# Shaping a nanobody interface against YtrA

YtrA is a helix-turn-helix transcriptional repressor from Bacillota. The site considered here spans helices and adjoining loops, where hydrophobic side chains lie among polar and charged ones.

Target sequence, possibly a single domain: MQLKDQIKCAIATGRLRPGEQLPTVRQLAVELRINPNTVSRVYSELEREGLLATRQGKGSFVQEKNVVSPALPVLEKLIDDLLVRALELGFSIDQVMDILQKKVKEAEPIGPEKGKRE

Starting nanobody: QVQLQESGGGLVQPGGSLRLSCAASGRLGGILSVSWFRQAPGKEREFVAVAGWRFGLIFYADSVQGRFTVSRDDAKNTVYLQMNSLKPEDTAVYYCAILRRISDDDLEEYWGQGTQVTVSS

Co-folded model of the target and the binder:
Amino acid sequence: MQLKDQIKCAIATGRLRPGEQLPTVRQLAVELRINPNTVSRVYSELEREGLLATRQGKGSFVQEKNVVSPALPVLEKLIDDLLVRALELGFSIDQVMDILQKKVKEAEPIGPEKGKRE
Amino acid sequence: QVQLQESGGGLVQPGGSLRLSCAASGRLGGILSVSWFRQAPGKEREFVAVAGWRFGLIFYADSVQGRFTVSRDDAKNTVYLQMNSLKPEDTAVYYCAILRRISDDDLEEYWGQGTQVTVSS
Repeated sequence: MQLKDQIKCAIATGRLRPGEQLPTVRQLAVELRINPNTVSRVYSELEREGLLATRQGKGSFVQEKNVVSPALPVLEKLIDDLLVRALELGFSIDQVMDILQKKVKEAEPIGPEKGKRE
Repeated sequence: QVQLQESGGGLVQPGGSLRLSCAASGRLGGILSVSWFRQAPGKEREFVAVAGWRFGLIFYADSVQGRFTVSRDDAKNTVYLQMNSLKPEDTAVYYCAILRRISDDDLEEYWGQGTQVTVSS
């Protein structure tokens, strides 16, 4: 699911911070030119996954608590596997970091300060 | 009041790549999203991709997902469409559009003039 994955990425990269309020279903549907029902379903799914919390009358928010303790070992293992696989494919750690940084930059509205100087 | 200029189109072989640019100028406050559309000869204009402005949320048409990538350079007020693994069916005039909030209840949409992409052997 494209929108669901995009919101997860925004949370992971810090574009959406813990406790931050998401646009309402209607607002986001207008901004992205998509069906409000799609937005509503995605918000509900992310809430069931523990990434969003709904406050009655106030909307949807990024989960404030760092609930990564059950999931942190899983993430660490995924990153370990990524690094091993990248090295097996012939990429250096520097190349992996460059690719990761580029992907994070493509999701942000503003480039890094260092890039601006060049 | 907002001007959009697409560039980067051209002729490319199937499987090739192109990077389109959409440079924006004028009064750019209140942008909600930037979109890419395309129109092939004899067909209706179709959605390609949209990038929400505040949080960078991106949505692609199914036909281009995995092949096209949207990015932006806020210092240059420019949005890019990187098109990889191009197919003859991607041949079209590509347009960028900005959705801008003027007031709480007033939205305006601005369009560029388009750039031609032709995928042919």

Numbering runs sequentially along each chain and follows no antibody scheme. All structures and outcomes here are computed predictions, with no experiment behind them. Each design modifies the working design, meaning the best one so far.

## The CDR2 contact surface and target Arg33

The first design, S35Q/G56D, is predicted to be damaging. In the starting nanobody, CDR1 Ser35 hydrogen-bonds to target Arg33, and the backbone of CDR2 Gly56 bonds to target Arg15. The variant cannot be placed reliably on the target, and neither replacement can be blamed alone.

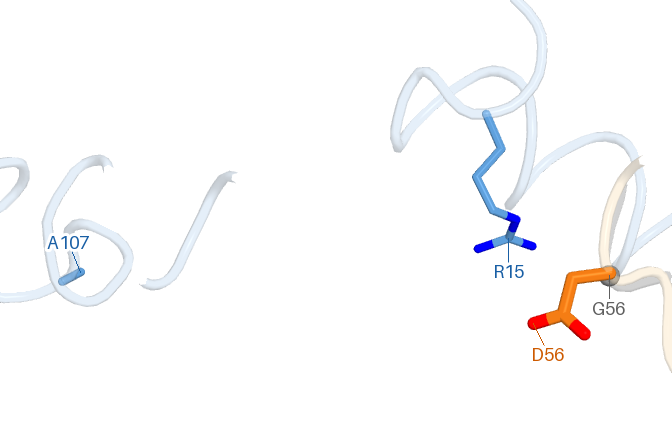
G56D near target Arg15 and Ala107, with the old residue gray, the new one orange and target residues blue. Throughout, dashed lines are the polar contacts of just the one model drawn; the text follows the consensus of the predictions, so the two can differ.

With L57F/E109D, predicted binding is stronger, and this becomes the working design. CDR2 Phe57 keeps leucine's contacts with target Gln6, Ile7 and Leu28 and adds Leu3 and Leu32, while CDR3 Asp109 preserves the salt bridge to target Arg33. The nanobody shifts, gaining a backbone hydrogen bond from Trp53 to target Glu31 and losing that of Gly56. The larger ring may fill the hydrophobic patch better, although its effect is not isolated.

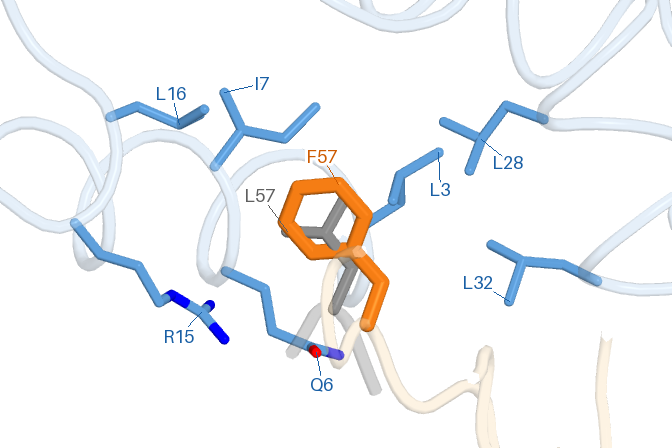
L57F among target Leu3, Gln6, Ile7, Leu28 and Leu32.

D109Y weakens predicted binding. Tyrosine only grazes target Arg33, where aspartate forms a salt bridge. The pose moves, binder Ser35 and Phe37 lose their contacts with that arginine, and binder Gln65 loses its hydrogen bond to target Gln2. The negative charge probably helps hold Arg33 against its other partners.

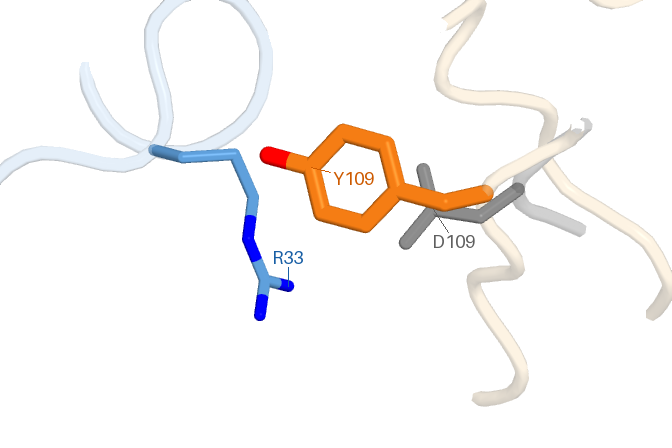
D109Y beside target Arg33, with the earlier binder superposed on the new pose.

L99Y, in CDR3, is predicted to be tolerated, but offers no clear gain and is not kept. Tyrosine retains leucine's packing against target Val30 and also reaches Arg33, while binder Phe55 picks up target Leu28. Contacts lost by binder Ser33, Ser35 and Phe37 may cancel these additions.

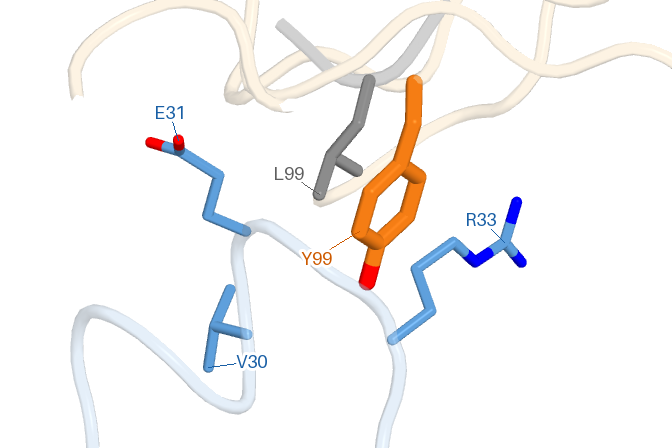
L99Y with target Val30, Glu31 and Arg33.

The CDR2 pair V50F/F55V is predicted to be severely damaging. In the working design, Val50 rests against target Leu32, and Phe55 lies on target Pro23 while its backbone bonds to Arg15. No dependable pose emerges for the variant, so crowding at position 50 and lost packing at 55 remain conjectures.

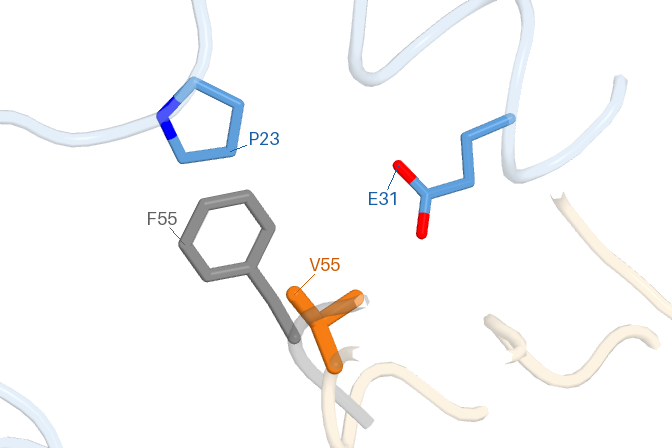
F55V near target Pro23 and Glu31, with the variant superposed on the earlier pose.

I58T, also in CDR2, is predicted to be advantageous and joins the working design. Threonine keeps the backbone hydrogen bond to target Gln6 and adds one through its hydroxyl, which isoleucine lacks. This polar match plausibly explains the gain. Elsewhere, binder Ser35 now also packs against target Arg33.

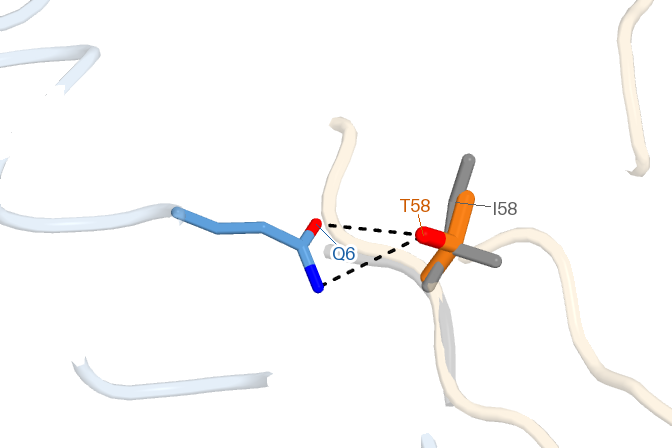
I58T beside target Gln6, with the earlier binder superposed on the new pose.

## Around target Glu31 to Arg33 and the Arg15 loop

Predicted binding is much weaker with D109P. Proline makes no lasting target contact, and the salt bridge to target Arg33 disappears along with that residue's contacts to binder Ser35 and Phe37. The resemblance to D109Y points again to charge, and proline may also distort the CDR3 backbone.

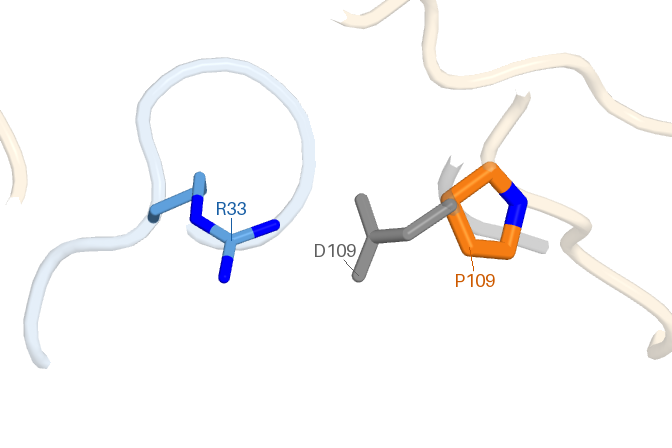
D109P and target Arg33.

S33I, in CDR1, is predicted to be highly damaging. Binder Ser33 sits against target Glu31 and hydrogen-bonds to its backbone. Isoleucine is bulkier and has no hydroxyl, so it probably suits this polar spot poorly, though the variant yields no reliable pose to check.

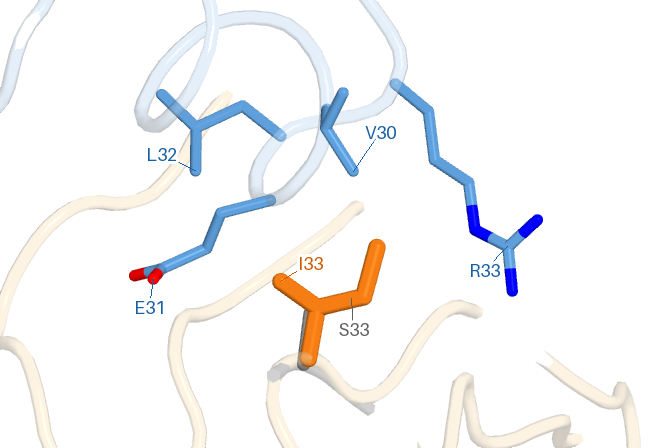
S33I near target Val30 to Arg33, with the variant superposed on the earlier pose.

G52A gives weaker predicted binding. Glycine and alanine both only brush target Glu31 and Leu32, but neighbouring binder Trp53 loses its backbone bond to Glu31. Even a methyl group may disturb the local shape of CDR2.

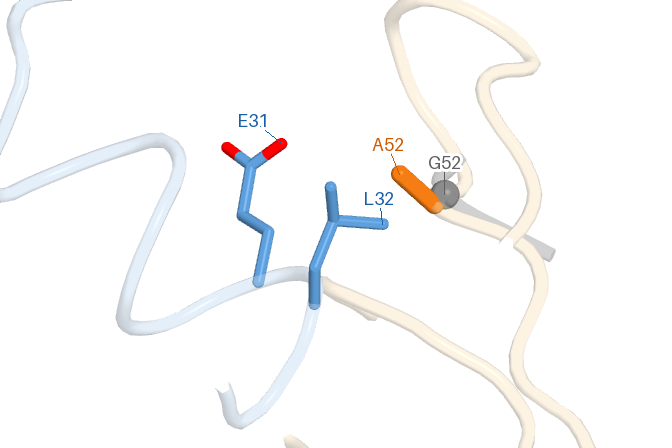
G52A beside target Glu31 and Leu32.

The G56S design is predicted to be damaging. In the current working design, the Gly56 backbone again bonds to target Arg15, whereas serine makes only glancing contact with Arg15 and Glu31. Glycine may permit a backbone conformation that other residues adopt less easily.

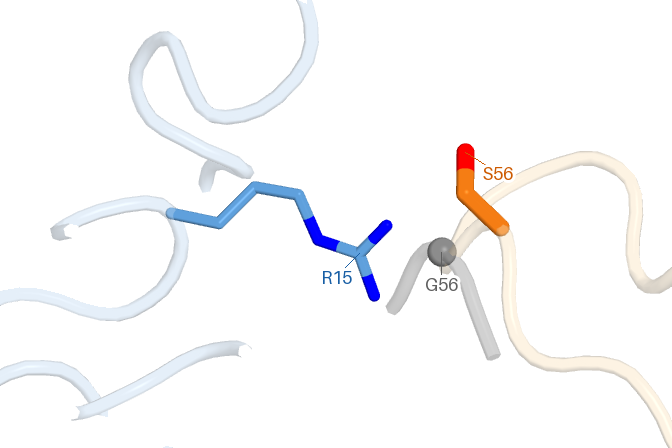
G56S and target Arg15.

Combining G52S/T58R makes predicted binding far weaker. Arg58 keeps the backbone bond to target Gln6 but gives up threonine's side-chain bond. Ser52 remains at the fringe of target Glu31 and Leu32, and the binder's Trp53 bond vanishes, as it does with G52A. Both replacements could contribute.

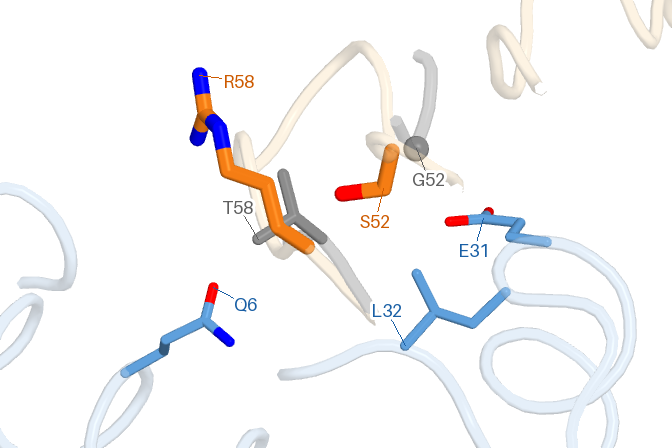
G52S/T58R with target Gln6, Glu31 and Leu32.

F55M/F57Y is predicted to be strongly damaging. Met55 touches target Leu16 but gives up phenylalanine's packing on Pro23 and Glu31 and its backbone bonds to Arg15 and Glu31. The binder's Trp53 bond and Ser35 packing also go. Tyr57 keeps the same partners as Phe57, although its hydroxyl may be costly in a largely hydrophobic patch. The two effects cannot be separated.

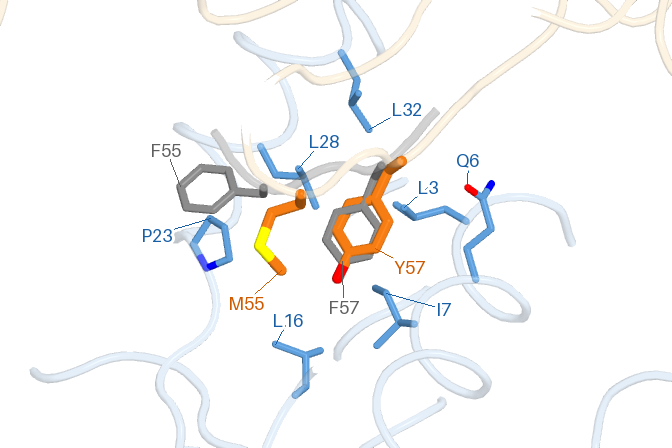
F55M/F57Y among target Leu3, Gln6, Ile7, Leu16, Pro23, Leu28 and Leu32.

S33D leaves predicted binding essentially unchanged, so the working design retains serine. Aspartate still packs against target Glu31 but trades the bond to its backbone for a salt bridge with target Arg33. Binder Gln65 loses its bond to target Gln2. Taken with S33I, this suggests that position 33 suits a small polar residue.

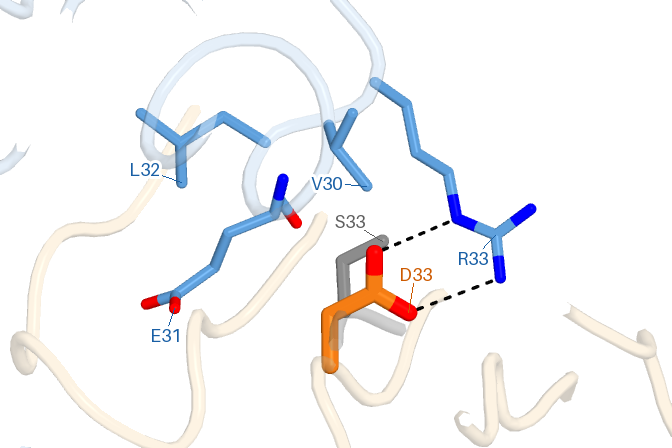
S33D beside target Val30, Glu31, Leu32 and Arg33.

With R54P/F55L, predicted binding is weaker. Pro54 packs against target Glu31, which Arg54 scarcely reaches. Leu55 keeps target Pro23 but loses the Glu31 packing and both backbone bonds, and the binder's Trp53 bond breaks too. Either the rigid proline or the missing ring could unsettle this stretch of CDR2.

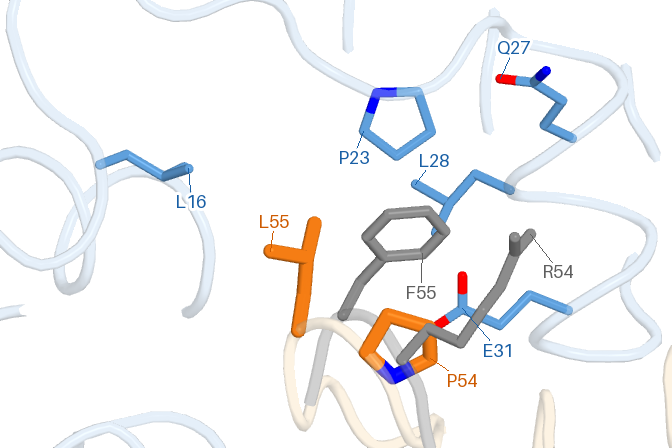
R54P/F55L with target Leu16, Pro23, Gln27, Leu28 and Glu31.

## The partners of target Gln2 and Arg33

F59Y, in CDR2, is predicted to be advantageous and is carried forward. Both rings pack against target Gln2 and Ile34, and binder Gln65 loses its hydrogen bond to Gln2. These contacts do not explain the gain.

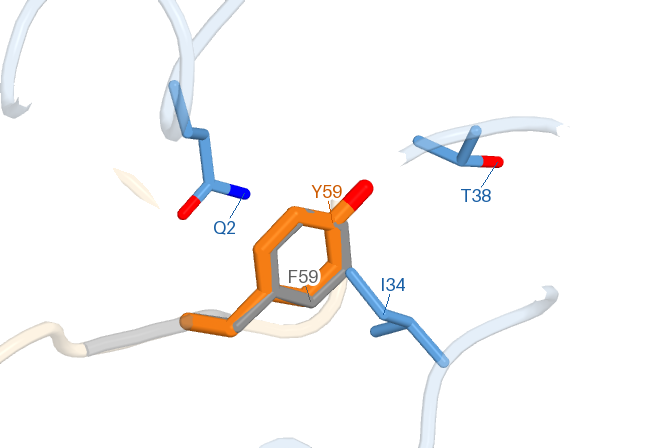
F59Y near target Gln2, Ile34 and Thr38.

S35E/D109E gives much weaker predicted binding. Glu35 replaces serine's hydrogen bond to target Arg33 with a salt bridge, and Glu109 maintains the existing bridge. However, binder Phe37 loses its packing on Arg33, and Leu99 parts from target Val30. Two long acidic side chains may crowd or repel each other around one arginine, outweighing the extra bridge.

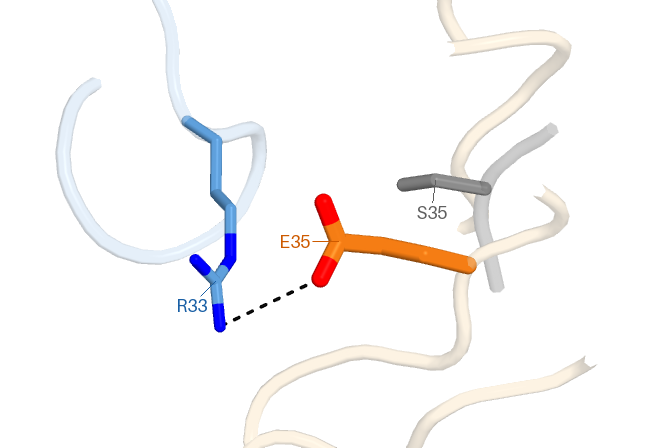
S35E beside target Arg33.

## The interface as a whole

The best design overall carries L57F/I58T/F59Y/E109D. Its predicted binding is much stronger than that of the starting nanobody, and its interface is modelled with moderate confidence.

Final nanobody: QVQLQESGGGLVQPGGSLRLSCAASGRLGGILSVSWFRQAPGKEREFVAVAGWRFGFTYYADSVQGRFTVSRDDAKNTVYLQMNSLKPEDTAVYYCAILRRISDDDLEDYWGQGTQVTVSS

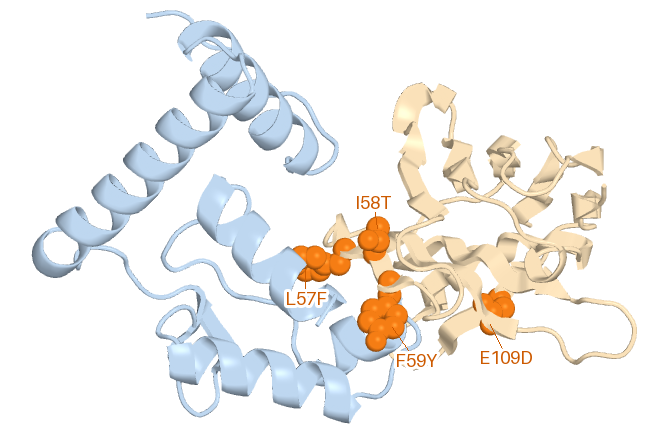
The final complex, with the target pale blue, the binder pale orange and side chains that differ from the start as orange spheres.

The predictions favor a binder whose CDR2 carries most of the interface: phenylalanine at 57 on the hydrophobic patch, threonine at 58 bonding to target Gln6, and tyrosine at 59 against target Gln2 and Ile34. They also favor glycine at 52 and 56, apparently to preserve backbone bonds to target Glu31 and Arg15. Binder Phe55 seems worth keeping, although it is only ever replaced alongside another residue.

Around target Arg33, the preferred arrangement is aspartate at binder position 109, supported by Ser35 and Phe37, with a small polar residue at binder position 33. Position 99 accepts leucine or tyrosine. The predictions argue against removing the charge at 109, placing a bulky hydrophobic residue at 33, pairing glutamates at 35 and 109, or disturbing the backbone hydrogen bonds of CDR2.